Side-chain swaps in a minibinder against a cupin type-2 domain-containing protein

The starting design was a helical minibinder of 67 residues that lay with its first helix against the target, a cupin type-2 domain-containing protein. All structures and binding outcomes described here were computed, not measured.

Target sequence: MTADQRAAIVLRPGEGRAIDLGNFVMSLKVSGDDTGNAFSLLEAAEPADFGPPMHIHHDCGEAFFVLEGEYRIFVEADEFDCPAGSFIYIPSGLRHGFRVGPLPSRKLNLYAPAAMVGYFDALSAAITSGDVDPARLDEIARANAMEVVGPVPEGYL

Starting binder: KIDVWAVRYLYYKLKYFIKEEAKNNPEEKERLIAKLAKLSLEELREIYFGPGNDEELMEKIRKEVNQ

The two are predicted to dock like this:
């Protein structure tokens, strides 16, 4: 139902629901249930050279705010070097991806309207189960209105 | 632990290679991708890192998915 807007949510540094993704953890700060579907917000502490495949979010815009380190952000045919303090907004429908720089980096991930928490939770469950095939990855992406449209820009392995 | 990120990396790398290389043969493209989607991490690693050069990558894909 609608989130209770009378109560503030106040989180200390590092607080939030942990989503264990194996080689890093995301921290969920607010979900769509908390915000009446207005947005969701997570913090990601990501390893050096990590990055997703190129993709499109069909049901939300995505914003990053770099807290520490640096990211290379790919949007359509453009690339941007984004050190700590950078803000990036990617409207729904644009092809995008990123690579973490040479050192582990941290950023906020915001999705508006609220989105993508289910994606990260499903990946975390796949890691916990120890068993995932590529069809499952496609299913998880589709269930969260995420369309993969290209490979990881230069791989992380 | 499961290396979900390796599965994700290898799967989408190979999927988009197939899409480009077989773009003029939609039935073959769709068949290869459907079979690729069922492979294990070990099978994906064998295709990408196994013997043979990059020029042989489509043949490596066909061999692995046709088992």
């Amino acid at each position: 139902m609608t989130a209770d807007q009378r109560a503030a949510i106040v989180l200390r540094p590092g607080e939030g629901r942990a989503i264990d993704l194996g080689n890093f953890v995301m921290s969920l700060k607010v979900s769509g249930d908390d915000t009446g579907n207005a947005f969701s917000l997570l913090e990601a502490a990501e390893p050096a050279d990590f990055g997703p495949p190129m993709h499109i979010h069909h049901d939300c815009g995505e914003a990053f705010f770099v807290l520490e380190g640096e990211y290379r952000i790919f949007v359509e045919a453009d690339e941007f070097d984004c050190p700590a303090g950078s803000f990036i907004y990617i409207p729904s429908g644009l092809r995008h991806g990123f690579r973490v720089g040479p050192l582990p980096s941290r950023k906020l991930n915001l999705y508006a309207p609220a989105a993508m928490v289910g994606y990260f939770d499903a990946l975390s469950a796949a890691i916990t189960s120890g068993d995932v095939d590529p069809a499952r990855l496609d299913e998880i992406a589709r269930a969260n209105a995420m369309e993969v449209v290209g490979p990881v820009p230069e791989g992380y392995l | 632990k499961i290396d979900v990120w390796a599965v994700r990396y290898l799967y989408y790398k190979l999927k988009y290679f197939i899409k480009e290389e077989a773009k003029n043969n939609p039935e073959e493209k769709e068949r290869l991708i459907a079979k690729l989607a069922k492979l294990s991490l070990e099978e994906l690693r064998e295709i990408y890192f196994g013997p043979g050069n990059d020029e042989e990558l489509m043949e490596k894909i066909r061999k692995e998915v046709n088992q």

Near the binder's N-terminus, W5 sat among target L21, F24, F50 and L123. Further along the helix, Y11, Y12 and K15 converged on target D138, and Y16 lay against target V148 to P151. Helix 2 touched target A135 through A37. This design was the first baseline.

The first variant carried L36F, at a helix 2 leucine that only grazed target P134. The swap was predicted to disfavor complex formation strongly. The phenylalanine made no closer contact, and binder A37 lost its packing on target A135, so the larger ring may have disturbed the seating of helix 2.

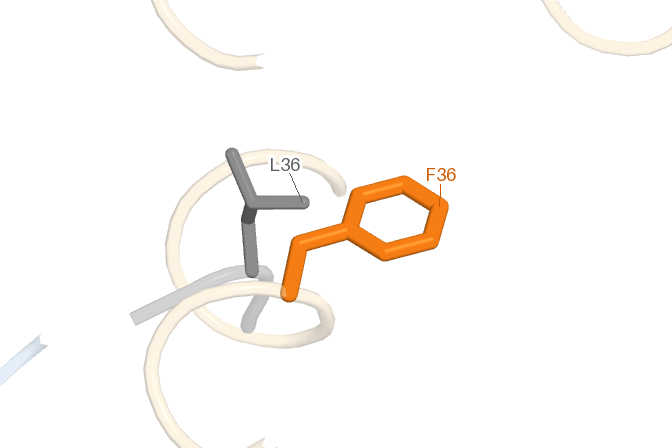
The L36F swap, with the old side chain gray and the new one orange; target residues, blue in close-ups, are too distant to appear here. Throughout, dashed lines are the polar contacts of just the one model drawn; a bond that most other predictions lack is treated as absent in the text.

V4M, V7Y and Y11R came together in helix 1. V4 had rested on target I127 and V132, V7 on target P134 and L137, and Y11 on target P134 and D138. With these swaps, the binder was expected to bind far more loosely. No reliable pose emerged. Larger residues may have crowded the valine sites, but no single swap could be blamed.

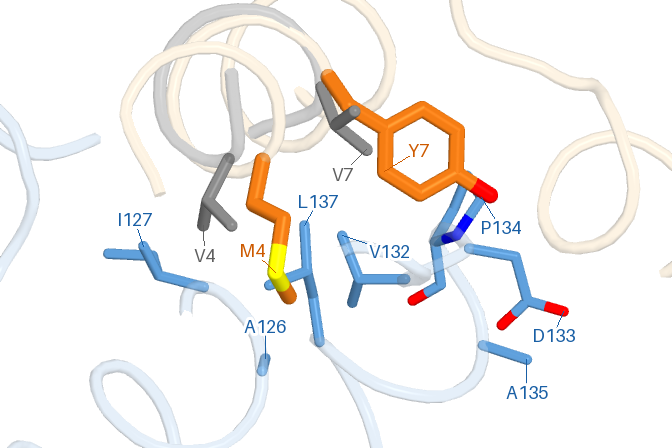
V4M and V7Y laid onto the earlier pose, near target I127, V132, P134 and L137.

A6S added a hydroxyl to a helix 1 alanine that just brushed target L157. Predicted binding was much poorer, and the binder could not be placed with confidence. So slight a contact hardly explained this, though serine's lower helix propensity may have contributed.

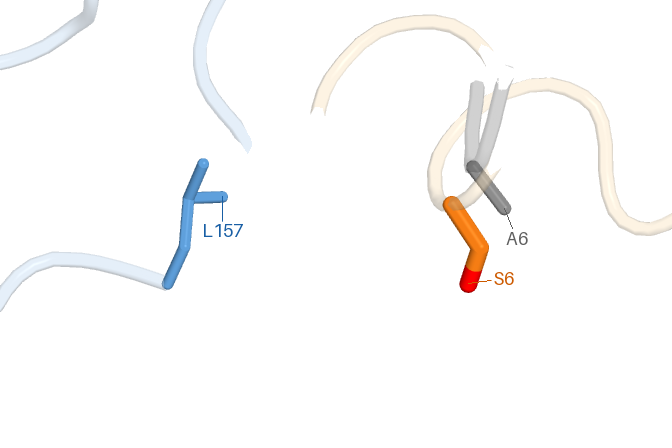
A6S beside target L157.

W5F replaced the tryptophan that filled the target's hydrophobic patch and hydrogen-bonded to target N23 and the L21 backbone. Modelled binding worsened sharply, leaving no dependable pose. Phenylalanine is smaller and has no ring NH, so it probably could not fill the site as the indole had.

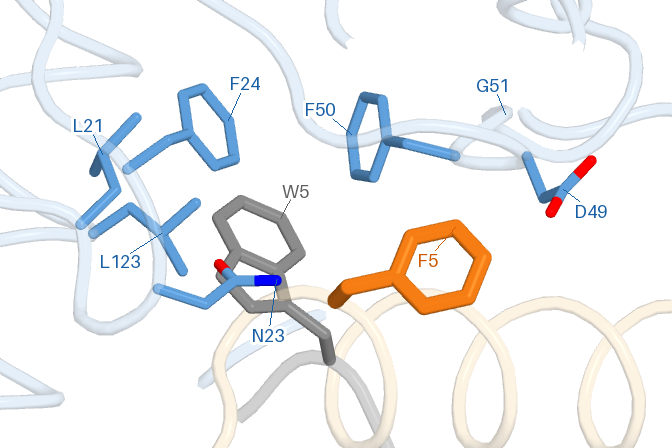
W5F among target L21, N23, F24, F50 and L123.

The next variant combined Y12V, K15Y and A37M. Y12 had touched target P53 and V148 and hydrogen-bonded to target D138, K15 had formed a salt bridge with that aspartate, and A37 had met target A135. The computed interaction lost much of the baseline's strength, and its geometry was uncertain. Losing partners for the aspartate or crowding helix 2 could each have mattered.

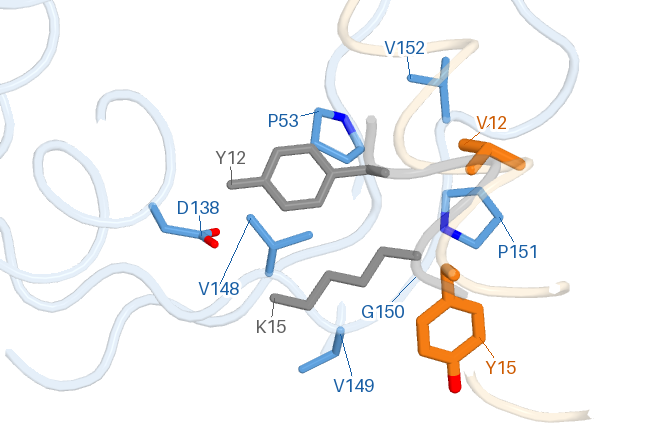
Y12V and K15Y laid onto the earlier pose, near target P53, D138 and V148.

Y12K, A37L and L44I changed the same tyrosine and alanine, plus a helix 3 leucine at the edge of target P134. Together they produced a large predicted loss in binding, with no trustworthy pose. Again an aromatic contact was removed and a close-fitting alanine enlarged, and the effects could not be separated.

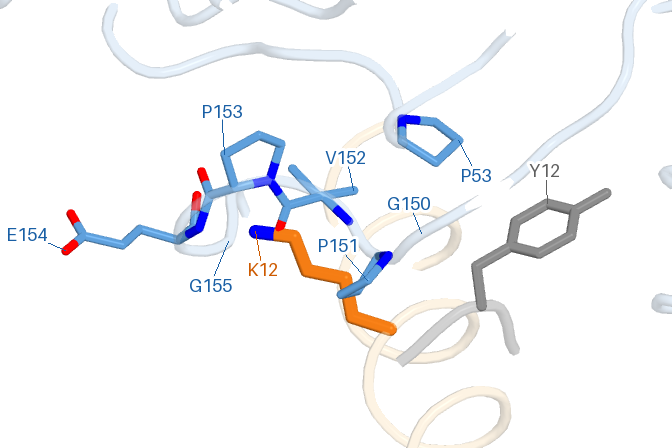
Y12K laid onto the earlier pose, near target P53 and G150 to G155.

K15V changed only the lysine paired with target D138. It was predicted to disfavor the complex heavily. Valine found no lasting partner, and binder W5 and R8 lost hydrogen bonds to target N23 and G51, respectively. New contacts from binder D3 and L10 apparently did not make up for these and the salt bridge.

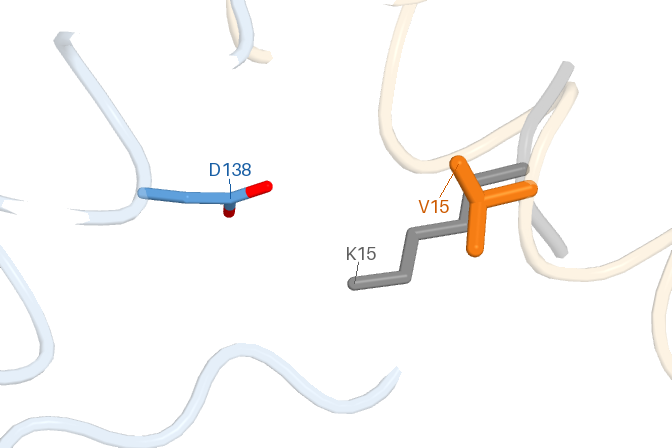
K15V beside target D138.

I2N, Y9L and Y16W spanned the main contact strip. I2 had touched target V132, Y9 target V152 and G155, and Y16 target V148 to P151. This variant was expected to bind much more loosely. The pose shifted, with N2 on target N23, L9 on target P53, V152, Y156 and L157, and W16 bonding to the backbone of target V149 instead of V148. Binder V7 and R8 lost contacts, so the shift may have cost more than the new packing returned.

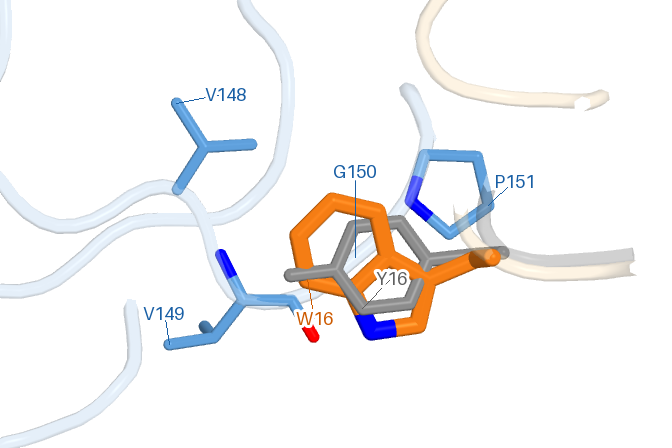
Y16W against target V148 to P151.

V4F put a ring in place of the valine on target I127 and V132. Predicted binding was comparable, and the swap was not kept. F4 held both contacts and reached target L137, while binder I2 and V7 lost target V132 and P134, respectively. The site seemed to accept bulk by trading one contact for another.

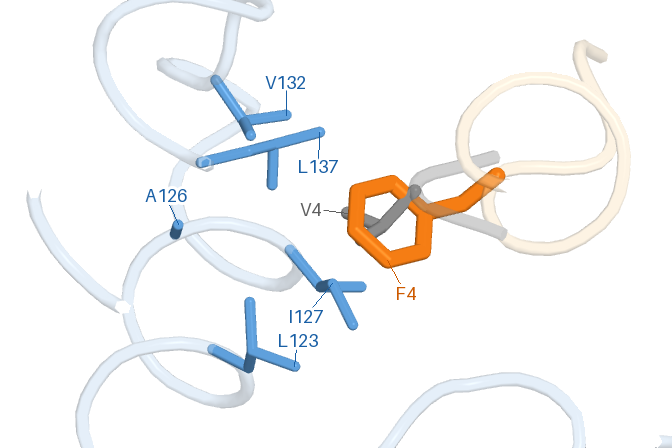
V4F near target L123, I127, V132 and L137.

L44K placed a charge where the helix 3 leucine had skimmed target P134. Computed binding worsened greatly, and the pose became uncertain. That marginal contact offered little explanation; perhaps the leucine helped hold the binder's own helices together.

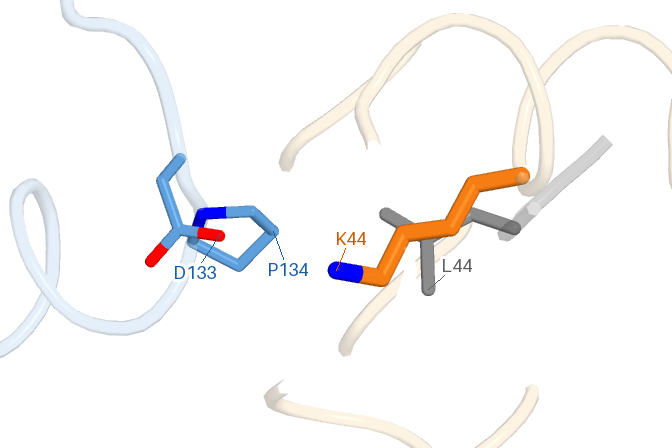
L44K near target D133 and P134.

Y11E, K13L and L44P altered the tyrosine on target P134 and D138, a lysine grazing target P151, and that same leucine. The modelled interaction was far weaker than the baseline's, with no clear placement. A carboxylate facing target D138 and a proline within helix 3 were both plausible causes.

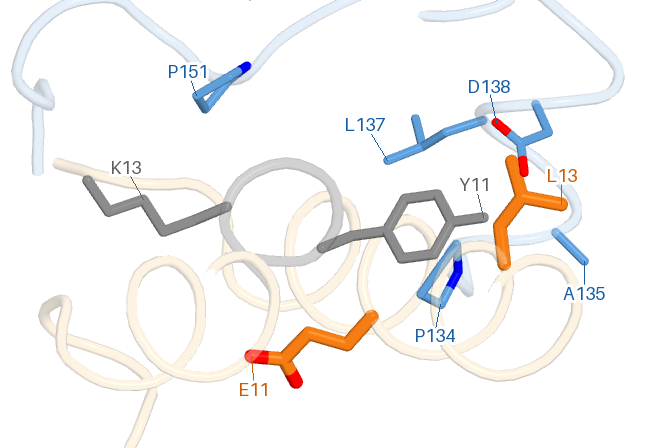
Y11E and K13L laid onto the earlier pose, near target P134, D138 and P151.

W5L, Y16H and F49L replaced the tryptophan in the hydrophobic patch, the tyrosine on the target strand, and a helix 3 phenylalanine with no persistent target contact. They brought a large predicted loss in binding and no reliable pose. Shrinking W5 was a reasonable suspect given W5F, although this variant did not isolate it.

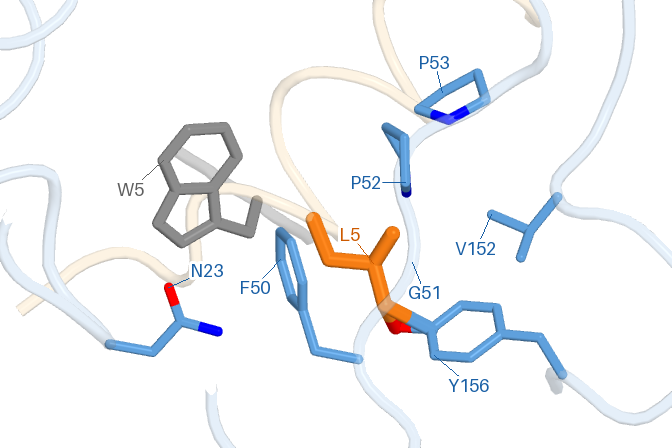
W5L near target N23, F50, P52, P53 and Y156.

R8Q shortened and neutralized a helix 1 arginine that had packed against target P52, P53 and L137 and hydrogen-bonded to target Y119 and the G51 backbone. The swap was predicted to favor complex formation, and this variant became the baseline. Q8 kept only target P53 and L137, but binder K1 gained a salt bridge to target D20 and contact with target G22, and V4 reached target L123. Meanwhile, W5 lost its bond to target L21, and Y11 let go of target D138. Removing a long, charged side chain from largely nonpolar surroundings may have let the helix settle better.

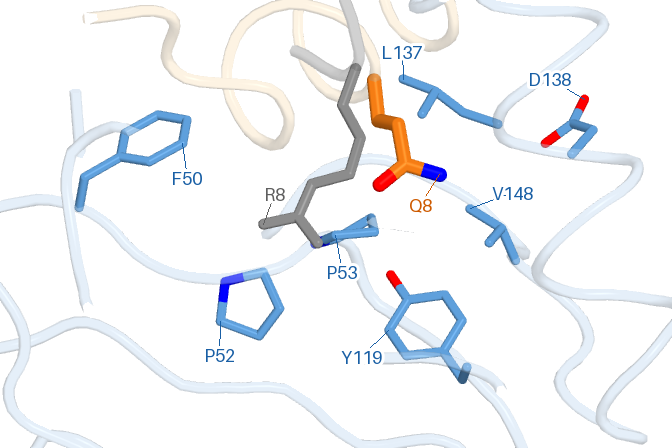
R8Q among target P52, P53, Y119 and L137.

Y9N, K19E and A37S were made on that baseline, where Y9 lay on target P151 and L157, K19 had no regular target partner, and A37 met target A135. The variant was expected to bind more tightly, and all three swaps were carried forward. N9 hydrogen-bonded to the backbone of target G51, V152 and Y156, while E19 stayed off the interface and S37 kept the alanine's contacts. Binder D3, K13 and R45 gained contacts with target Y156 or L157. A short amide that both donates and accepts hydrogen bonds suits exposed loop backbone, which could explain the gain, but Y9N was never tested alone.

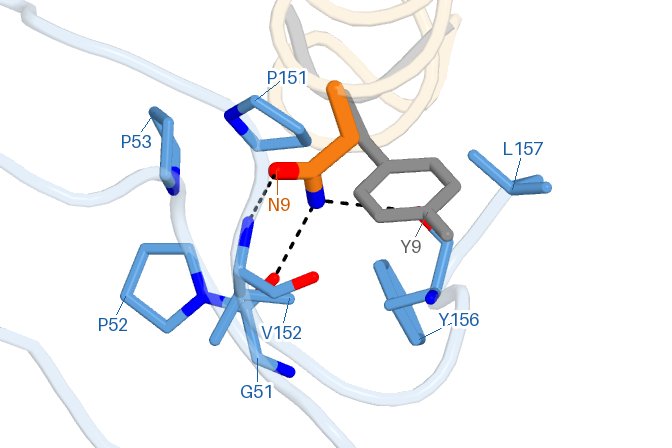
Y9N among target G51, P53, V152, Y156 and L157.

A6D, L36Y and R45K followed. In the new baseline, A6 rested on target L157, L36 grazed target P134, and R45 bonded to the backbone of target L157. Predicted binding was much poorer. D6 hydrogen-bonded to target Y156, but binder D3 and W5 lost their hold on that residue, K45 made no stable contact, and Y36 remained peripheral. The grip on the target's C-terminus probably suffered, though a ring at position 36 had also been costly alone.

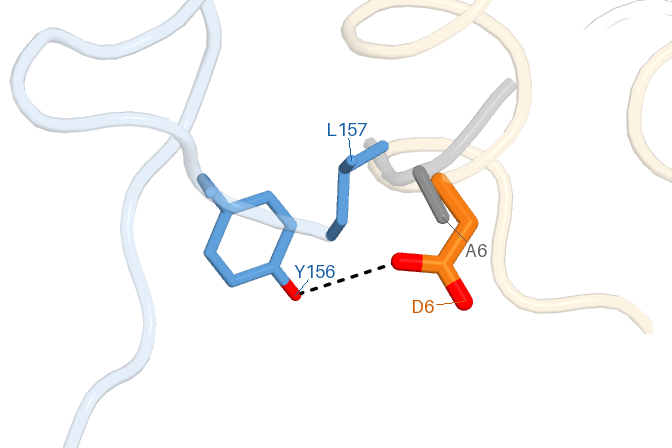
A6D beside target Y156 and L157.

V4I, Q8M and L39D changed the valine on target L123, I127, V132 and L137, the glutamine on target P53 and L137, and a loop leucine brushing target D133 and P134. They produced a large loss in modelled binding. I4 no longer reached target L123, M8 kept the glutamine's partners, and D39 had no steady contact. Binder W5 also exchanged packing on target L21 for a backbone hydrogen bond. Poorer packing or repulsion between D39 and target D133 may have been responsible.

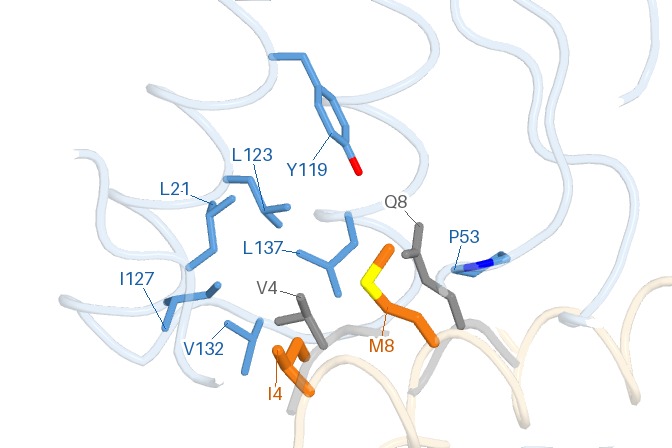
V4I and Q8M near target P53, L123, I127, V132 and L137.

The best design overall carried R8Q, Y9N, K19E and A37S. It had a confidently modelled interface and was predicted to bind far better than the start.

Final binder: KIDVWAVQNLYYKLKYFIEEEAKNNPEEKERLIAKLSKLSLEELREIYFGPGNDEELMEKIRKEVNQ

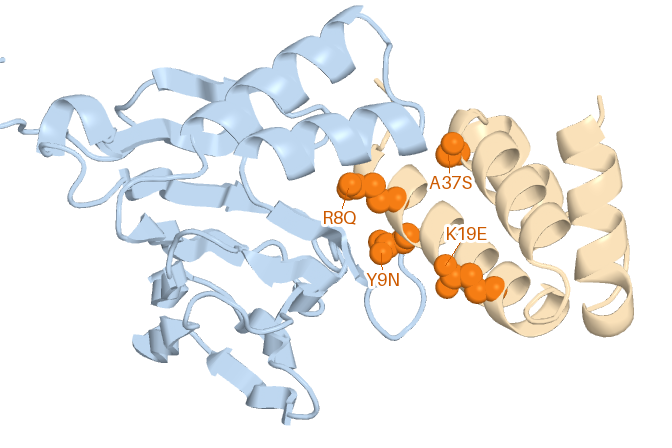
The final complex, with the target pale blue, the binder pale orange and side chains that differ from the start as orange spheres.

For this target, the predictions favored an interface carried by binder helix 1: tryptophan at 5 for the patch around target F24 and F50, and nonpolar residues at 4 and 7 for target I127, V132, P134 and L137. They preferred glutamine to arginine at 8, and the best design had a small amide at 9 for the target's loop backbone. Its tyrosines at 11, 12 and 16 covered target P134, D138 and the V148 strand, a small residue at 37 met target A135, and binder A6, L10, R45, Y48 and F49 gathered around target L157. The predictions argued against shrinking W5, serine at 6, a ring at 36, lysine at 44 and valine at 15, although K15's salt bridge was absent from the final interface. Acidic residues at 6, 11 or 39 and bulk at 37 also looked unfavorable, but were seen only alongside other swaps.